A lone phenylalanine, the only aromatic residue at the site, stands out on a long helical surface of aliphatic and polar side chains. It belongs to the target, a methyl-accepting transducer domain-containing protein from an unclassified Oleiphilus, shown here as what may be a single domain. All structures and binding effects below are computed, and none has been measured.

Target sequence: MVEMTTTSEEVSRNAEETTNAVNSAQSEVARGVDTIRSNVSTIEQVSNEIETTSASMEQLHQESNNINNILQVILDIAEQTNLLALNAAIEAARAGEQGRGFAVVADEVRTLAKRTQDSMSEIGSVLSTLQDSSKASLDAMLACRELSQQTATQSNDTKTSLDTIEQAIDQILNMAGQIATASSEQLSVSEEISRNVTTTQALSEETANGSLFIAES

The starting minibinder meets this surface with two helices: MIEEFIRAIEALKRAVRRLIESTNDPELKRKLKELLEALSEFQRGLERFAEAMAEFERRRRRGRRRGGRGR

Backbone model:
């Protein structure tokens, strides 16, 4: 009887410890769910920033291409202007005093045409660098978008795993409660058996003593 | 001819202004603004050149008529 009572008490303590451990696990699952919600919010922010930045890069690329399309036309115009102004300077020189004002303006226009050609050459180099940089940025944004999508998928998978763990926790909690109830019933039965054994021993002693008394009498 | 040149320069100036608005790079903005100034100077130079050419042609024609009148 003592061994049965001791075992029932140990089972009851183990069920209580199991309940405490499972409640702690439940708290950790709740924290995990909160972390997942935070991750999803962050992913949405990153996706919005990627979309905005990609749109800006595409606009920048488009405006650079527009300038490139016009660049060659203006270079041709600057060259034609240089030739027109050269011819004008020659005609002005042949006209002597009557052409002096025209010659000054012609020389001025030649200088401006040359400066324009130099500026257009410099901008052509800058536009090439800009287009390379814009393409690299767009490639980086595409990689970030893929990473964001992968992270969102991982977050969903983690949420599903946490839901499964929550279900398992609920089952373990229920089983621990059933074990505690069964252990309490075992203890009650053990106490009843102990009382019955004590009563039976007392009756046996009375019966033995009574039998002895009759035989002597 | 010159009018066509001026129209092409105006088209480029518009495209450059749009790029200035699209970028946040201060160095690129500075270079693009320098280009706008250069294009504006070229345009004004072409306008002065057209006026000077027209005045020069008027003087050449007036000079031929004056010489023909036997001064």
């Amino acid at each position: 009887m003592v061994e049965m009572t001791t075992t029932s008490e140990e089972v009851s303590r183990n069920a209580e410890e199991t309940t405490n451990a499972v409640n702690s696990a439940q708290s950790e699952v709740a924290r995990g769910v909160d972390t997942i919600r935070s991750n999803v919010s962050t992913i949405e922010q990153v996706s919005n920033e990627i979309e905005t930045t990609s749109a800006s890069m595409e606009q920048l690329h488009q405006e650079s291409n527009n300038i490139n399309n016009i660049l060659q036309v203006i270079l041709d115009i600057a060259e034609q202007t240089n030739l027109l102004a050269l011819n004008a300077a020659i005609e002005a020189a042949r006209a002597g005093e009557q052409g002096r004002g025209f010659a000054v303006v012609a020389d001025e226009v030649r200088t401006l045409a040359k400066r324009t050609q130099d500026s257009m050459s410099e901008i052509g180099s800058v536009l090439s660098t800009l287009q390379d940089s814009s393409k690299a940025s767009l490639d980086a944004m595409l990689a970030c978008r893929e990473l964001s999508q992968q992270t969102a998928t991982q977050s969903n998978d983690t949420k599903t795993s946490l839901d499964t763990i929550e279900q398992a926790i609920d089952q373990i909690l229920n089983m621990a409660g059933q074990i505690a109830t069964a252990s309490s019933e075992q203890l009650s039965v053990s106490e009843e058996i102990s009382r019955n054994v004590t009563t039976t021993q007392a009756l046996s002693e009375e019966t033995a003593n009574g039998s002895l008394f009759i035989a002597e009498s | 001819m010159i009018e066509e040149f001026i129209r092409a320069i105006e088209a480029l100036k518009r495209a450059v202004r749009r790029l200035i608005e699209s970028t946040n790079d201060p160095e690129l903005k500075r270079k693009l603004k320098e280009l706008l100034e250069a294009l504006s100077e070229f345009q004004r130079g072409l306008e002065r050149f057209a006026e000077a050419m027209a005045e020069f042609e008027r003087r050449r024609r007036r000079g031929r008529r004056r010489g023909g009148r036997g001064r």

Each design makes changes to the running best, initially this starting binder, and is compared with it.

## Design 1

What does F5L do in the binder's first helix?

Prediction: The design is expected to be a weaker binder. Phe5 lies against the target's Ile77 and Gln80, while the leucine variant has no reliable placement. Leucine is also hydrophobic, but may cover this patch less well than a broad ring.

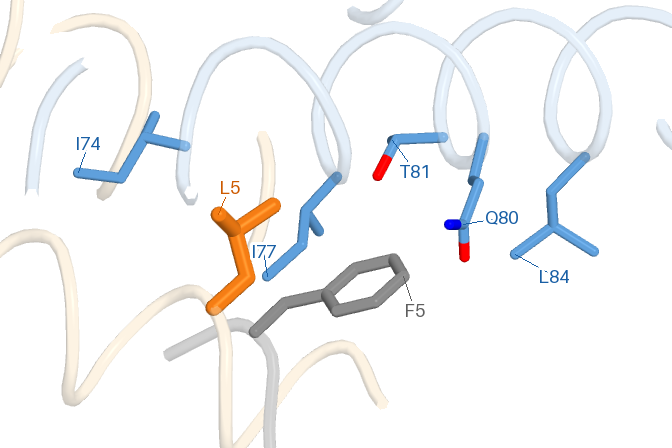
F5L near target Ile77, Gln80 and Leu84, with the old side chain gray, the new one orange and target residues blue. Each close-up shows one of several predicted models, with close polar atoms joined by dashes; a bond that most other predictions lack is treated as absent in the text.

## Design 2

How does F49L fare in the second helix?

Prediction: A weaker binder is expected. Phe49 sits among target Leu84, Ala85, Ala88, Phe102, Val105, Ala106 and Val109. The variant's position is uncertain, but the small alanines probably leave a hollow that leucine underfills.

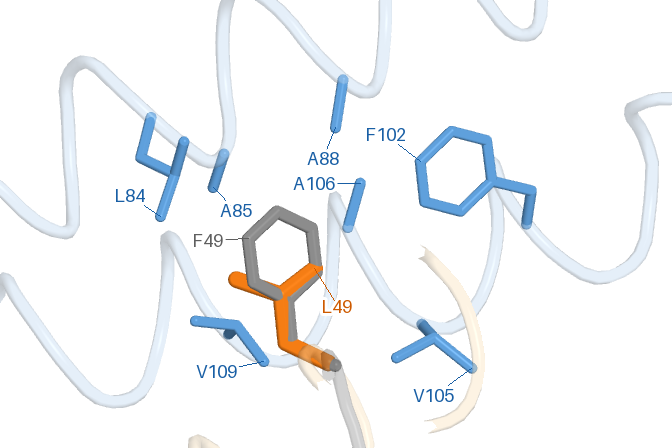
F49L with target Ala88, Phe102, Val105 and Val109.

## Design 3

What follows from I9M in the first helix?

Prediction: This is expected to be a weaker binder. Ile9 only grazes target Ile74, and the methionine variant cannot be placed dependably. So light a contact does not explain the loss.

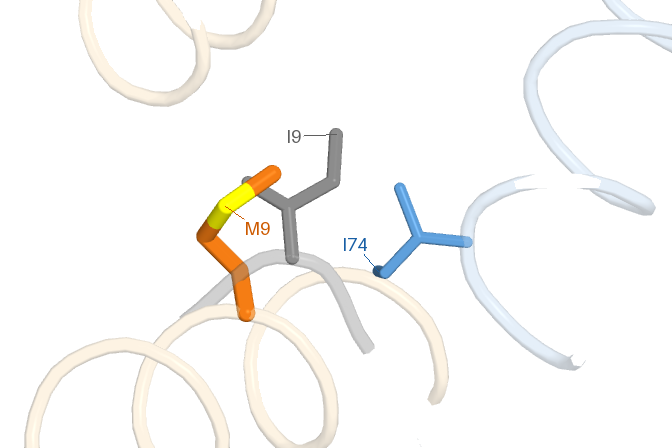
I9M beside target Ile74.

## Design 4

What is the effect of F56V, late in the second helix?

Prediction: The result is expected to be a much weaker binder. Phe56 rests on target Glu91, Ala95, Gly99 and Phe102. Alanine and glycine offer an open surface for a flat ring, which short valine probably cannot span. No clear binding arrangement emerges.

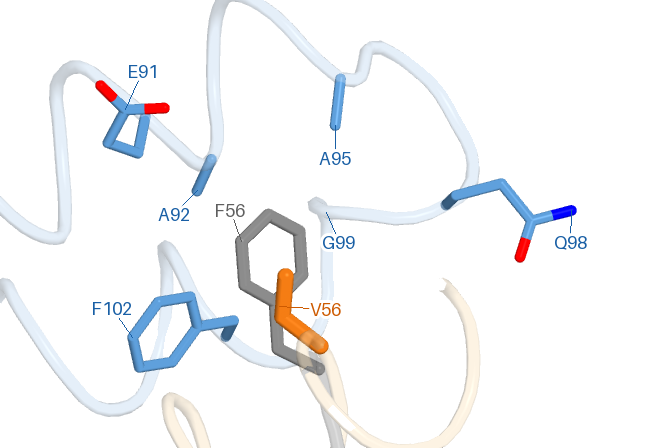
F56V laid onto the earlier design's pose, with target Glu91, Ala95, Gly99 and Phe102.

## Design 5

How does A52V affect the second helix's fit?

Prediction: Expect a much weaker binder. Ala52 nestles against target Phe102 and Val105. The variant has no trustworthy placement, and its extra methyl groups plausibly crowd a spot where the helices approach closely.

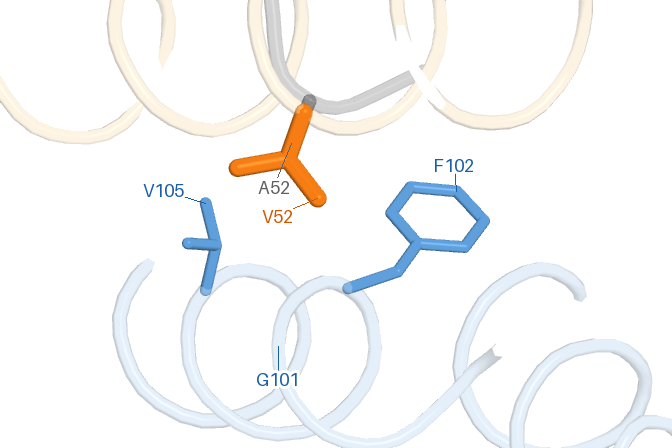
A52V laid onto the earlier design's pose, with target Gly101, Phe102 and Val105.

## Design 6

What happens with L19H in the first helix?

Prediction: L19H is expected to give a weaker binder. Leu19 joins a hydrophobic cluster of target Leu60, Ile67 and Leu130. Histidine's contacts are unresolved, but its polar ring would probably lack hydrogen-bond partners there.

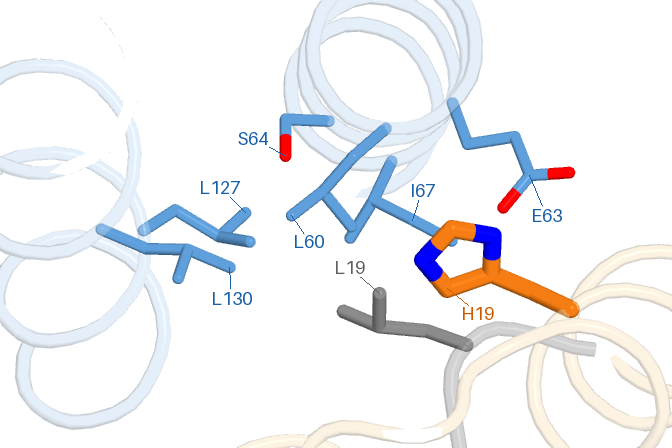
L19H with target Leu60, Ile67 and Leu130.

## Design 7

How does F56I compare with the running best?

Prediction: It is expected to be a much weaker binder, with no settled placement. Isoleucine is larger than valine, yet is likewise branched near the backbone and lacks a ring. Hydrophobicity alone seems insufficient for the target surface around Ala95, Gly99 and Phe102.

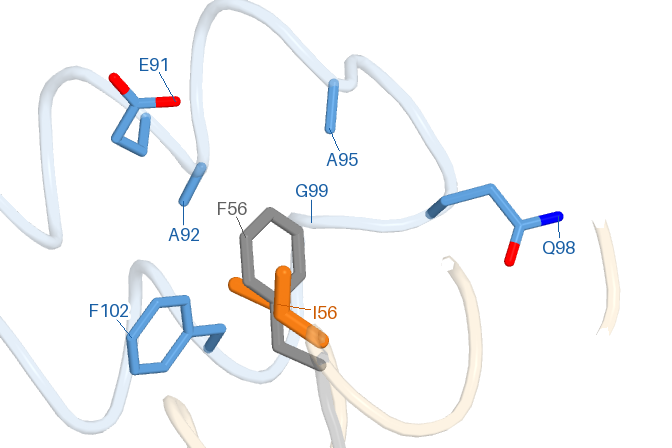
F56I laid onto the earlier design's pose, with target Ala95, Gly99 and Phe102.

## Design 8

What does M53E bring to the second helix?

Prediction: The design is expected to be a stronger binder and becomes the running best. Glu53 touches target Phe102, as Met53 did, while binder Phe49 loses contact with target Leu84. These contacts do not explain the gain. Glutamate may lean its methylenes on the ring while keeping its charge in water.

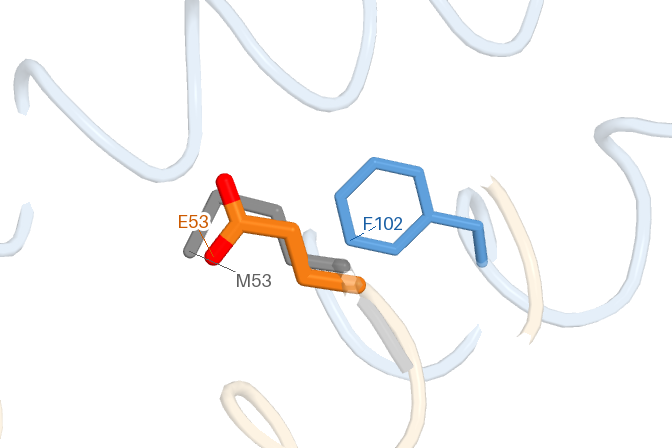
M53E beside target Phe102.

## Design 9

What does F5L do with Glu53 in place?

Prediction: Here a much weaker binder is expected. Phe5 still meets target Ile77 and Gln80, and the leucine variant again cannot be positioned reliably. A loss in both backgrounds suggests that the ring's size or shape matters.

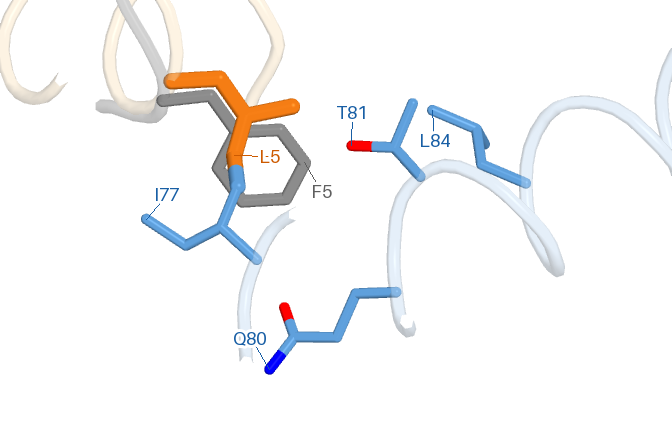
F5L with target Ile77, Gln80, Thr81 and Leu84.

## Design 10

How does L12I+S22Q+F42G fare across the two helices?

Prediction: The combination is expected to be a much weaker binder, and its placement is unresolved. Leu12 contacts target Ile70, Ile74 and Met120, while Ser22 skims Gln59, Leu60 and Glu63. Phe42 lies among target Ile77, Ala78, Thr81, Leu112, Ala113 and Thr116. Glycine would empty that pocket and loosen the helix, a plausible cause that is not tested alone.

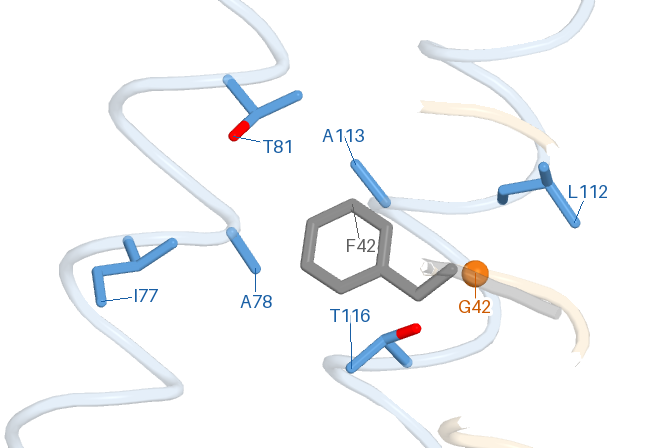
F42G laid onto the earlier design's pose, with target Ile77, Thr81, Leu112 and Thr116.

## Design 11

What comes of the charge reversal E34K in the second helix?

Prediction: A stronger binder is expected, and Lys34 joins Glu53 in the running best. Neither Glu34 nor Lys34 holds a lasting target contact, and binder Leu19 loses target Leu60, so contacts do not account for the gain. A positive charge may suit the nearby target Glu122 better than a negative one.

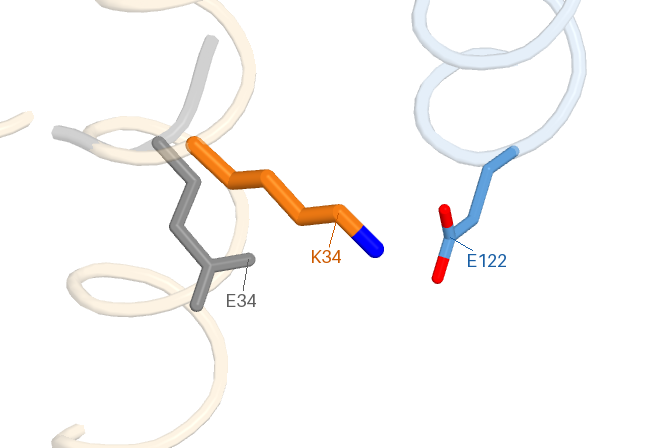
E34K near target Glu122.

## Design 12

What is the outcome of I9Y+F49V+A52V?

Prediction: Together they are expected to make a much weaker binder, with no dependable placement. Tyrosine adds bulk where Ile9 brushes target Ile74. Around target Phe102 and Val105, the ring at binder position 49 shrinks while position 52 grows. A52V is unfavorable alone and may suffice to explain the result.

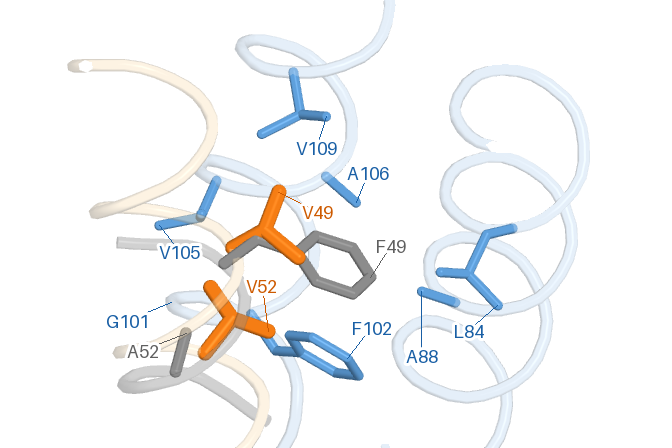
F49V+A52V laid onto the earlier design's pose, with target Phe102, Val105 and Val109.

## Design 13

What does E41P do midway along the second helix?

Prediction: It is expected to yield a weaker binder. Glu41 forms a salt bridge with target Arg115, whereas Pro41 merely brushes Leu112. Binder Met1 and Leu28 gain target Leu84 and Leu130, respectively, while Leu12 loses Met120. The missing charge pair and proline's tendency to disrupt helices could both contribute.

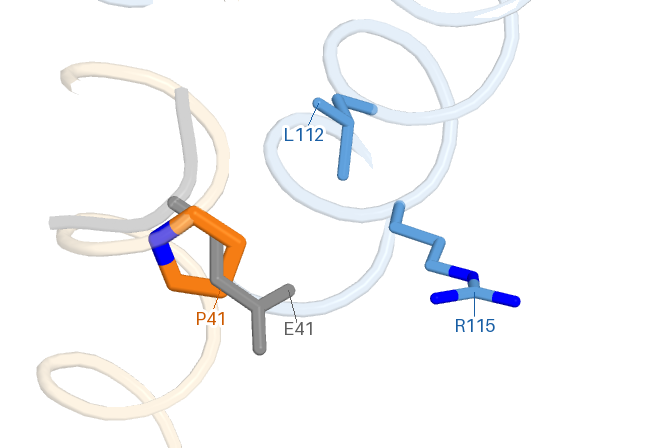
E41P with target Leu112 and Arg115.

## Design 14

How does R18Y+K31R+E41V perform?

Prediction: This set is expected to be a much weaker binder. Tyr18 keeps Arg18's contact with target Glu63 and hydrogen-bonds to Gln59. Arg31 settles against target Val126, which Lys31 only skims. Val41 trades the bridge to target Arg115 for contact with Leu112, and target Met120 passes from binder Leu12 to Leu39. Losing the bridge would fit the proline result, although removing Arg18's charge beside Glu63 may also matter.

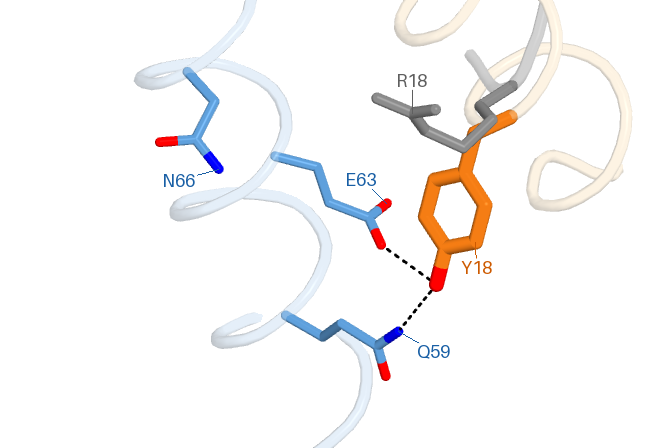
R18Y with target Gln59, Glu63 and Asn66.

## Design 15

Where does L19F+A38G+R59W leave the design?

Prediction: It is expected to be about as strong a binder, and the running best stays. Phe19 keeps target Ile67 but exchanges Leu130 for Glu63. Gly38 gives up Ala38's faint contacts with target Thr116 and Ser119. Binder Trp59 lies against target Ala95 and Gln98 and hydrogen-bonds to the latter, which Arg59 only grazes. Binder Phe56 loses target Ala92. Gains and losses may cancel.

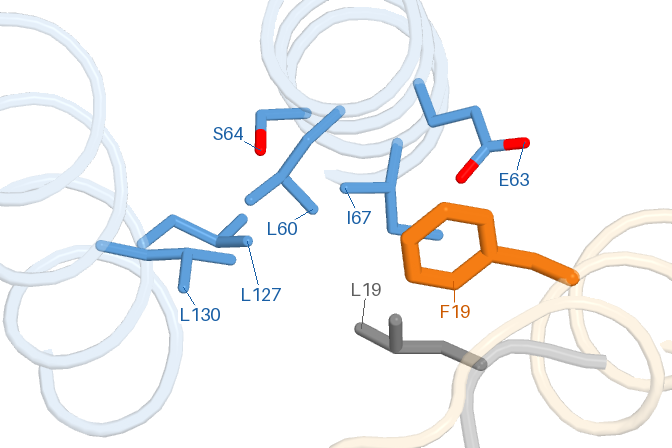
L19F with target Glu63, Ile67 and Leu130.

## Design 16

What results from L32F+F42V+R60L?

Prediction: The outcome is expected to be a much weaker binder, whose position remains uncertain. Phenylalanine adds bulk where Leu32 just reaches target Ile123. Valine probably underfills the pocket between target Thr81 and Leu112, and leucine cannot make binder Arg60's salt bridge with target Glu91. Their separate effects are unknown.

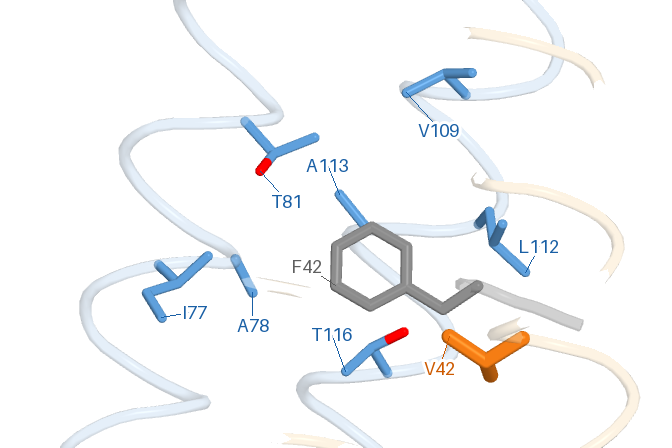
F42V with target Ile77, Thr81, Leu112 and Thr116.

## Design 17

What does E4Y+L12A+S22R do along the first helix?

Prediction: This design is expected to be a stronger binder, and all three changes enter the running best. Tyr4 reaches target Ile77, where Glu4 has no lasting contact. Ala12 keeps target Ile74 but gives up Ile70 and Met120. Arg22 lies along target Gln59 and hydrogen-bonds to it, replacing Ser22's light touch. Binder Leu28 gains target Val126 and Leu130, and Lys31 gains Val126. Longer reach at the helix ends and less bulk between may improve the fit, but no single change can be credited.

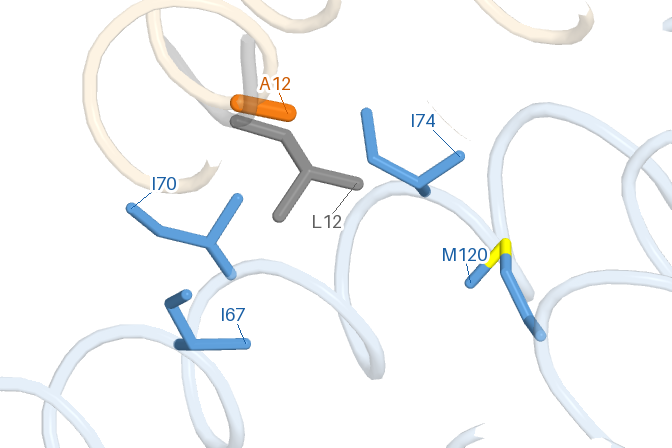
L12A with target Ile70, Ile74 and Met120.

## Design 18

How does F42M+G45W+F56M fare in the second helix?

Prediction: Expect a much weaker binder, with no reliable placement. Flexible methionines replace the rings that meet target Thr81 and Leu112 (Phe42) and Ala95 and Phe102 (Phe56). Tryptophan may also be too bulky where Gly45 passes close to target Val109 and Leu112. Any of these could contribute.

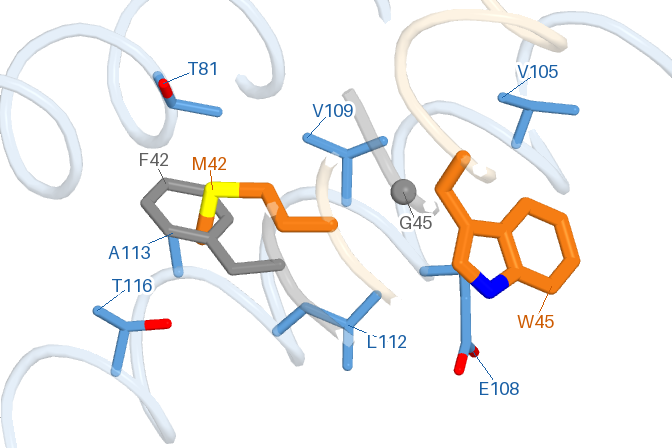
F42M+G45W laid out with target Thr81, Val109, Leu112 and Thr116.

## What the target wants

The overall best is design 17, which carries E4Y+L12A+S22R+E34K+M53E and is expected to be a much stronger binder than the start. Its interface is modelled with confidence.

Final sequence: MIEYFIRAIEAAKRAVRRLIERTNDPELKRKLKKLLEALSEFQRGLERFAEAEAEFERRRRRGRRRGGRGR

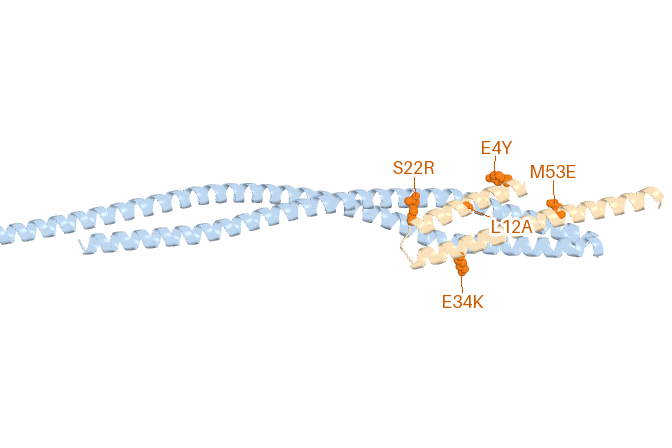
The final complex, with the target pale blue, the binder pale orange and side chains that differ from the start as orange spheres.

The predictions favor a row of binder phenylalanines: Phe5 against target Ile77 and Gln80, Phe42 between Thr81 and Leu112, and Phe49 and Phe56 around Phe102. Single changes support positions 5, 49 and 56, while the case for 42 rests on combinations. Binder position 52 favors small alanine, position 9 favors isoleucine over methionine, and position 19 appears to need a nonpolar side chain facing target Ile67. Tyr4, Ala12 and Arg22 are favored as a set.

Charged residues border this core. In the final model, binder Arg18, Lys34, Arg48 and Arg60 form salt bridges with target Glu63, Glu122, Glu108 and Glu91, respectively. Glutamate is favored over methionine at binder position 53, and over proline at 41.

The predictions argue against swapping the core rings for aliphatic side chains, enlarging Ala52, putting histidine in the hydrophobic cluster at position 19, or placing proline midway along the second helix.